# Substitutions in a nanobody against arsenate reductase

Target, arsenate reductase from Mucorales: MPKLTVFHNPTCTKSKRSVACLQENRNDTNYDLDVIEYQVNPPSTETLKILSEYLGLTKKDVSTTPWDYLLRPEAQGKAKSFQEAYEIIQANPVLLERPFVIDWDRKLAVLGRPDISLVEKLVAERIELAKQQ

Starting nanobody, numbered sequentially along the chain: EVQLVESGGGLVQPGGSLTLSCAASGSVSGIRDMAWYRQAPGKKRELVAGITSKGVAIYMDSVKGRFTISRDNAKNSVYLQMNSLRAEDTAVYYCAAEKYLTYDVSVQYWGQGTLVTVSS

The two are predicted to dock like this:
């Protein structure tokens, strides 16, 4: 069973919409869903490295500051590296942007901002893959 | 209340370029994210690109490398530079803005749309 992980803030409007989409479309044939409240259970540095990789942020020529994609705007511009961005998040998990969704088996991740379009696409692809089982 | 007005749409040949503009007015304090969406005939509205108040951009895969979103916070404006246009880019393009009312609660505002037609 493919596993999806969503890093969720239960009071955030956009985060709630992504989790609802993931939960409403889940069944016994398409994927397992792990909902992490990241402000209580922050992702490890190892998980943040994986997230960065699956988002495609570590590829050449993405951006001069690709790590800012992980951060809320109030923290953007403060890190000079991925490692510094991870340290900012570890020191204050509130500063992690949300919601990120990881698809572990496809080694990809998306952000449910500015709306849930990327999450909906990820879910639609999982529904199609389940039909091919 | 936020008003969003798009401009810059039109008819262009395949391989051509257009720049879309969107200006926000009214109660613009608290706008955080701005974005471009498009809706092709018979399809639902889809995200094209988004940008934060600090200039961090996100793109759908279908437009990466061809489209560039940018923002001028002093003018409360967002832009979409569209290069290497294709027939499948034909759509009504909508500007959107997310305004935060609290740290976590937000409202989405939409413009009226501007038509882009890519045809030979």
């Amino acid at each position: 069973m493919p596993k999806l992980t969503v890093f969720h803030n239960p009071t955030c409007t956009k985060s709630k919409r992504s989790v609802a989409c993931l939960q409403e479309n889940r069944n016994d044939t398409n994927y397992d869903l792990d909902v992490i409240e990241y402000q209580v259970n922050p992702p490890s540095t190892e998980t943040l490295k994986i997230l960065s990789e699956y988002l495609g942020l570590t590829k050449k020529d993405v951006s001069t500051t690709p790590w800012d994609y992980l951060l809320r705007p109030e923290a953007q511009g403060k890190a000079k590296s991925f490692q510094e961005a991870y340290e900012i998040i570890q020191a204050n998990p509130v500063l992690l942007e949300r919601p990120f969704v990881i698809d572990w088996d496809r080694k990809l991740a998306v952000l449910g901002r500015p709306d849930i379009s990327l999450v909906e696409k990820l879910v639609a692809e999982r529904i199609e893959l389940a039909k091919q089982q | 209340e936020v008003q969003l007005v798009e401009s810059g749409g039109g008819l262009v040949q395949p391989g051509g370029s257009l720049t879309l503009s969107c200006a926000a007015s009214g109660s613009v304090s608290g706008i955080r994210d701005m974005a471009w969406y498009r809706q092709a005939p018979g399809k639902k509205r889809e995200l094209v690109a988004g940008i934060t108040s600090k200039g961090v951009a996100i793109y759908m895969d279908s437009v990466k490398g061809r489209f560039t979103i940018s923002r001028d916070n002093a003018k409360n404006s967002v832009y979409l530079q569209m290069n290497s246009l294709r027939a499948e880019d034909t759509a009504v393009y909508y500007c959107a803005a997310e305004k935060y009312l609290t740290y976590d609660v937000s409202v989405q505002y939409w413009g009226q749309g501007t038509l882009v037609t890519v045809s030979s």

All structures and binding outcomes described here were computational predictions, and none was measured.

1. Changing binder lysine 54 to serine, in CDR2, was predicted to stabilize the complex greatly. Lysine had rested against target Pro73 and Gln76 and hydrogen-bonded to the Pro73 backbone. Serine instead lay against target Asp68, with a backbone hydrogen bond to Ser63, while binder Thr52 met target Tyr69. The gain may have come from this reseating of the loop, and the variant became the running best.

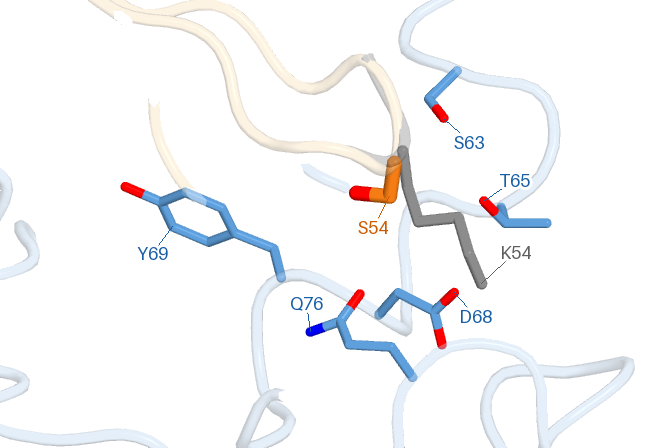
Lysine 54 (gray) to serine (orange), with the old binder laid onto the new pose and target Ser63, Asp68, Tyr69 and Gln76 in blue. Throughout, dashed lines are the polar contacts of just the one model drawn; some don't hold up in repeat predictions, and the text doesn't count them.

2. Two CDR3 substitutions, glutamate 98 to isoleucine and tyrosine 103 to phenylalanine, ranked far lower than the running best. No reliable pose emerged, so only the old contacts offered clues. Isoleucine could not reproduce the glutamate's salt bridges to target Lys14 and Arg113, and phenylalanine lacked the hydroxyl of a tyrosine that had hydrogen-bonded to target Tyr38 and Gln39. Either loss could have contributed.

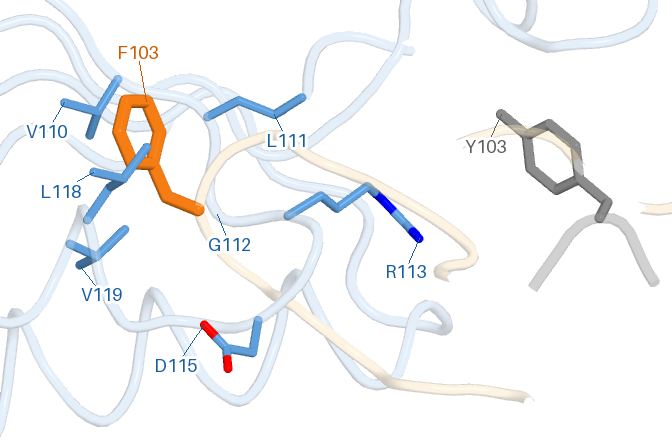
Tyrosine 103 to phenylalanine, with the variant laid onto the earlier pose and target Val110, Leu111, Arg113 and Leu118 drawn.

3. Serine 54 to arginine, with tyrosine 100 to glutamine in CDR3, left the modelled interaction about the same, and neither was kept. Arginine formed a salt bridge with target Asp68. Glutamine only grazed target Arg72 and Arg113, where tyrosine had hydrogen-bonded to both and to Glu97. A gain may have offset a loss, or both effects may have been small.

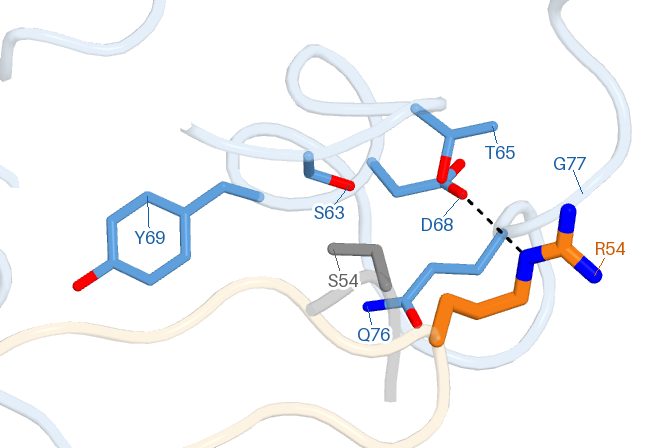
Serine 54 to arginine, with target Asp68, Gln76 and Gly77.

4. The predicted effect of glutamate 98 to glutamine plus tyrosine 100 to leucine was strongly negative. The binder could not be placed with confidence. Glutamine preserved the glutamate's shape but lacked the charge that had paired with target Lys14 and Arg113, while leucine could not supply the tyrosine's hydrogen bonds. Removing polar partners from this basic patch was a plausible cause.

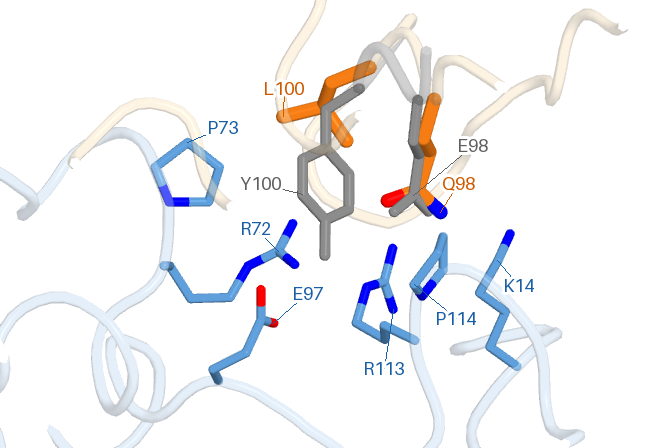
Glutamate 98 to glutamine and tyrosine 100 to leucine, with target Lys14, Arg72, Glu97 and Arg113.

5. Serine 54 to leucine made the modelled interaction much weaker. Leucine touched target Asp68 and Gln76, but the backbone hydrogen bond to Ser63 disappeared, as did the contact between binder Thr52 and target Tyr69. Size alone seemed an unlikely explanation, since arginine had been tolerated in step 3. A hydrophobic side chain probably suited these polar neighbours poorly, and Ser54 stayed.

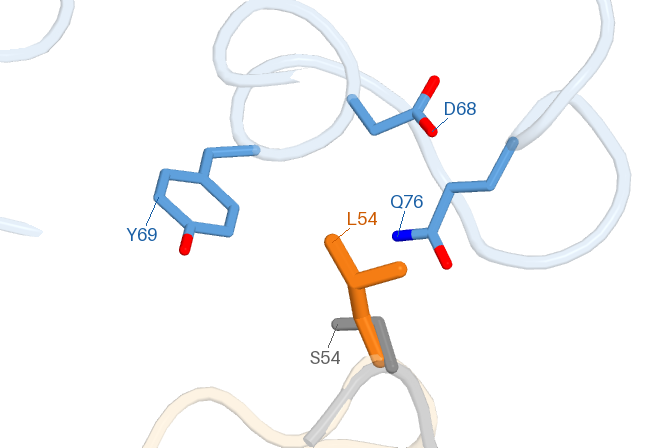
Serine 54 to leucine, with the old binder laid onto the new pose beside target Asp68, Tyr69 and Gln76.

6. Together, tyrosine 100 to arginine and tyrosine 103 to proline were predicted to destabilize the complex severely, and gave no dependable pose. Arginine would have put positive charge where Tyr100 had met target Arg72 and Arg113. Proline would have removed the ring lying against target Val94 and Arg98, and might have distorted CDR3. The step could not separate these explanations.

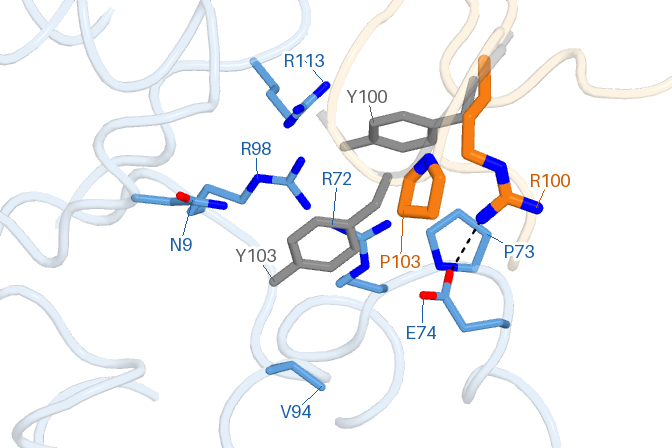
Tyrosine 100 to arginine and tyrosine 103 to proline, with target Arg72, Val94, Arg98 and Arg113.

7. Threonine 52 to asparagine in CDR2, paired with tyrosine 100 to glutamate, ranked higher, and both entered the running best. Glutamate traded the tyrosine's hydrogen bonds and packing for a salt bridge to target Arg72, despite the nearby negative charge of Glu74. Asparagine made only glancing contact around target Tyr69, where threonine had packed. The new charge pair was a plausible benefit, although salt bridges to target Lys14 and Arg98 were lost elsewhere and neither substitution was tested alone.

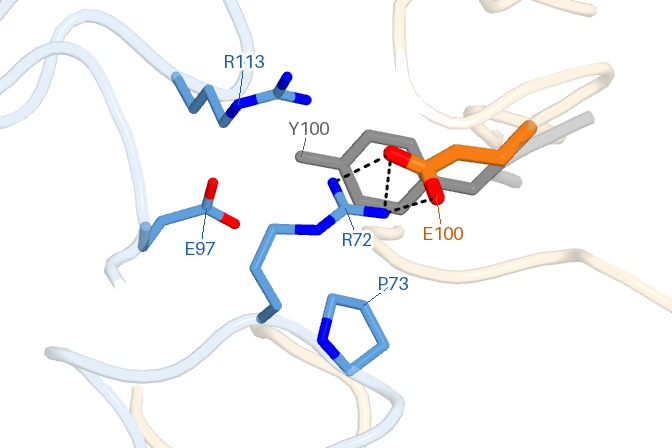
Tyrosine 100 to glutamate, with target Arg72, Pro73, Glu97 and Arg113.

8. Arginine 32 to histidine in CDR1 and serine 106 to glutamine in CDR3 had a large negative predicted effect. Histidine still met target Pro73 but lost the arginine's salt bridge to Glu97 and its packing against Arg113. Position 106 only skimmed the target in either form. This suggested that binder Arg32 was valuable even with the positive charges of target Arg72 and Arg113 close by, though the pairing left that unproven.

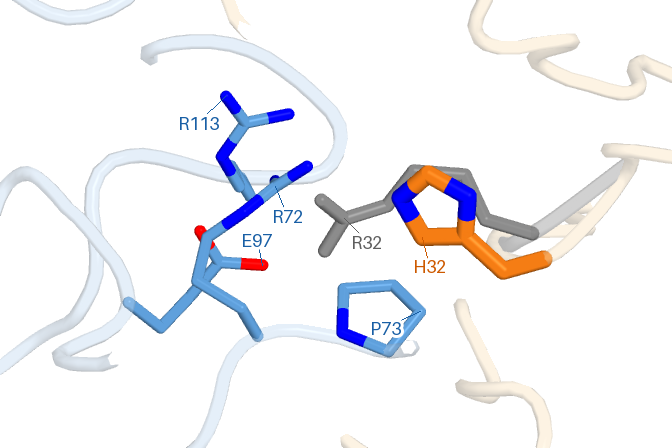
Arginine 32 to histidine, with target Arg72, Pro73, Glu97 and Arg113.

9. With isoleucine 58 to valine in CDR2 and tyrosine 103 to isoleucine, the design ranked about level, and the running best stood. Position 58 shifted from target Tyr69 to Leu118. Binder Ile103 lost the hydrogen bonds to target Tyr38, Gln39 and Val94, yet kept contact with Arg72 and a backbone hydrogen bond to Arg98. The tyrosine's polar network therefore seemed dispensable here, pointing suspicion in step 2 toward position 98.

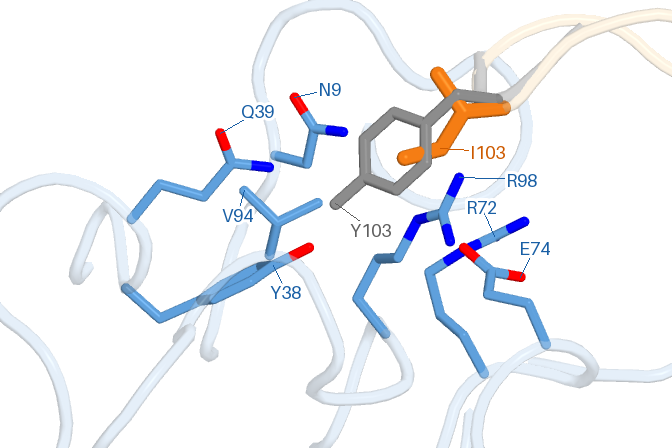
Tyrosine 103 to isoleucine, with target Tyr38, Gln39, Arg72, Val94 and Arg98.

10. Valine 105 to aspartate, in CDR3, had an essentially neutral predicted effect and was not retained. Valine had made no consistent contact, whereas aspartate hydrogen-bonded to target Thr13. The new bond may only have repaid the cost of drawing a charged group away from water.

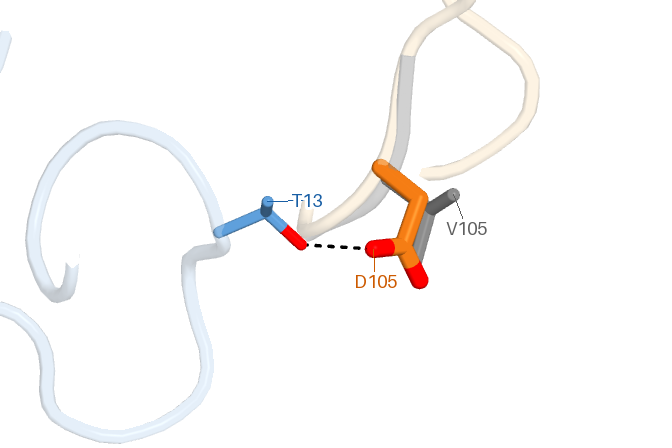
Valine 105 to aspartate, with target Thr13.

11. The modelled interaction got weaker with aspartate 33 to serine, in CDR1, and isoleucine 58 to valine. Local contacts explained little: position 33 remained at the fringe near target Pro114, and valine met target Tyr69 as isoleucine had. Farther away, binder Met60 lost contact with target Ser117. Because Val58 had been tolerated in step 9, serine was the likelier cause, but neither substitution was isolated.

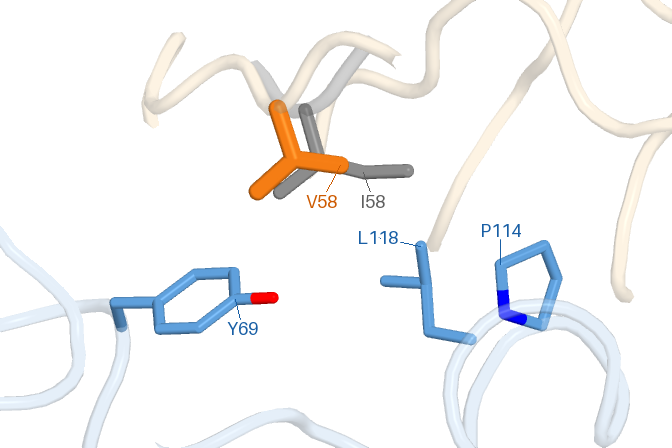
Isoleucine 58 to valine, with target Tyr69, Pro114 and Leu118.

12. Aspartate 33 to asparagine ranked alongside the running best without replacing it. Both side chains only brushed target Arg113 and Pro114, so the negative charge appeared unnecessary. Small rearrangements elsewhere, including a new hydrogen bond from binder Ser54 to target Asp68, brought no net predicted benefit.

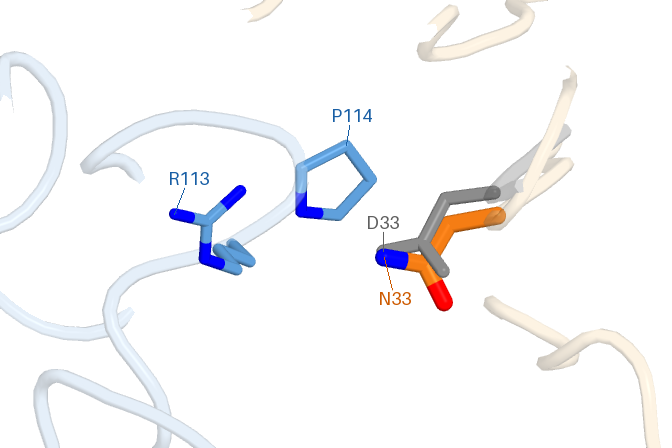
Aspartate 33 to asparagine, with target Arg113 and Pro114.

13. Valine 56 to tyrosine, in CDR2, was predicted to stabilize the complex and was carried into the running best. Valine had reached only target Tyr69. The aromatic ring kept that contact and extended to target Leu57, Val62 and Ser63. As a lone substitution it accounted for the gain, probably by covering more of this largely hydrophobic surface.

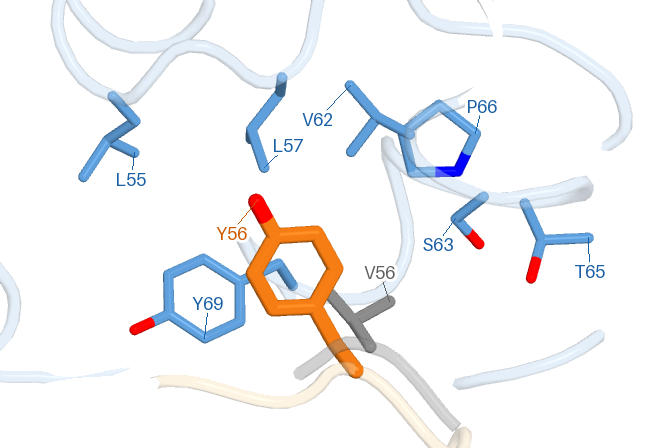
Valine 56 to tyrosine, with target Leu57, Val62, Ser63 and Tyr69.

14. Glutamate 98 to tyrosine ranked lower. Glutamate had lain against target Lys14 and formed a salt bridge with Arg113, whereas tyrosine leaned on Pro114. Binder Ala35, Leu47 and Ile58 all lost their contact with that proline. The ring apparently gave up a useful charge pair and disturbed existing packing. Steps 2 and 4 had also fared poorly without Glu98, which stayed.

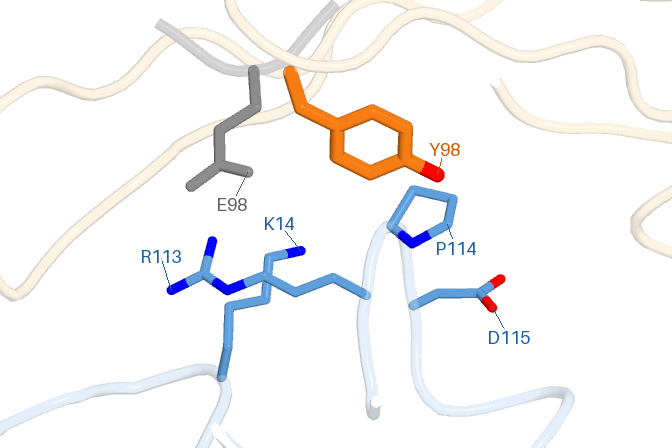
Glutamate 98 to tyrosine, with target Lys14, Arg113, Pro114 and Asp115.

15. Aspartate 104 to asparagine, in CDR3, made little difference to the modelled interaction and was not adopted. Asparagine preserved the hydrogen bonds to target Asn9 and Thr11 and added contact with Cys12. Hydrogen bonding seemed to matter more here than charge.

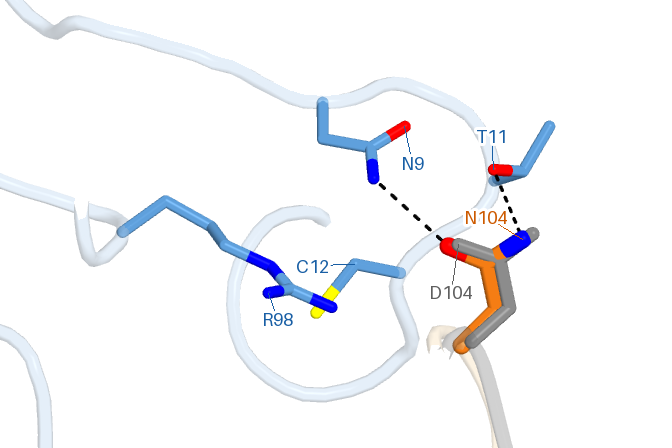
Aspartate 104 to asparagine, with target Asn9, Thr11, Cys12 and Arg98.

16. Tyrosine 56 to isoleucine left the predicted stability about unchanged, so tyrosine remained. Isoleucine held on to target Tyr69 and exchanged Leu57, Val62 and Ser63 for Pro66 and Asp68. An aromatic ring thus appeared optional, provided the side chain covered more surface than valine had.

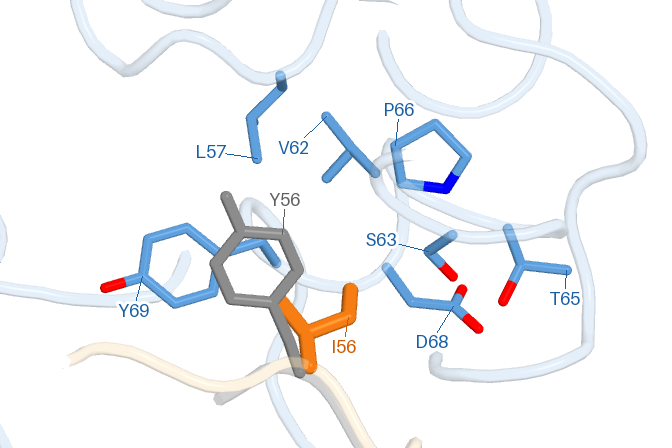
Tyrosine 56 to isoleucine, with target Leu57, Val62, Pro66, Asp68 and Tyr69.

The best design overall came from step 13 and ranked far higher than the start, with a confidently predicted interface. It carried threonine 52 to asparagine, lysine 54 to serine, valine 56 to tyrosine and tyrosine 100 to glutamate.

Final nanobody: EVQLVESGGGLVQPGGSLTLSCAASGSVSGIRDMAWYRQAPGKKRELVAGINSSGYAIYMDSVKGRFTISRDNAKNSVYLQMNSLRAEDTAVYYCAAEKELTYDVSVQYWGQGTLVTVSS

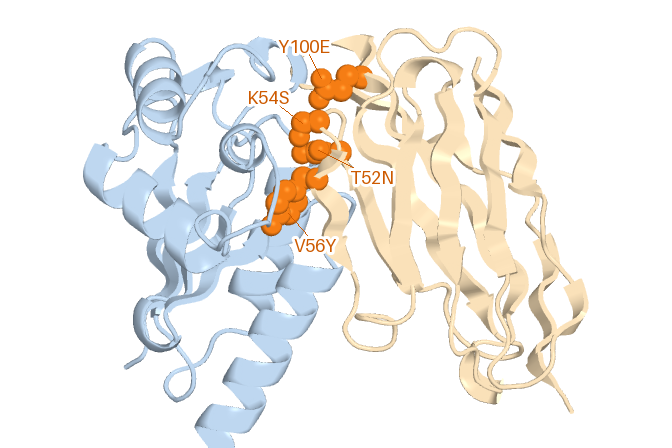
The whole final complex, with the target pale blue, the binder pale orange and side chains that differ from the start as orange spheres.

Against this target, the predictions favored matched charges: binder Glu98 facing target Arg113 and, on evidence from paired substitutions, binder Glu100 facing target Arg72 and binder Arg32 facing target Glu97. In CDR2 they favored serine at 54, beside target Asp68, and tyrosine or isoleucine at 56, against target Tyr69. Framework residues Tyr37, Leu47 and Met60 of the binder met the target between Pro114 and Leu118, but were never varied.

The predictions allowed asparagine at binder positions 33 and 104, aspartate at 105 and, alongside Val58, isoleucine at 103. They argued most directly against leucine at 54 and against replacing Glu98. Histidine at 32, serine at 33, leucine or arginine at 100 and proline at 103 also warranted caution, although each appeared only as half of a lower-ranked pair.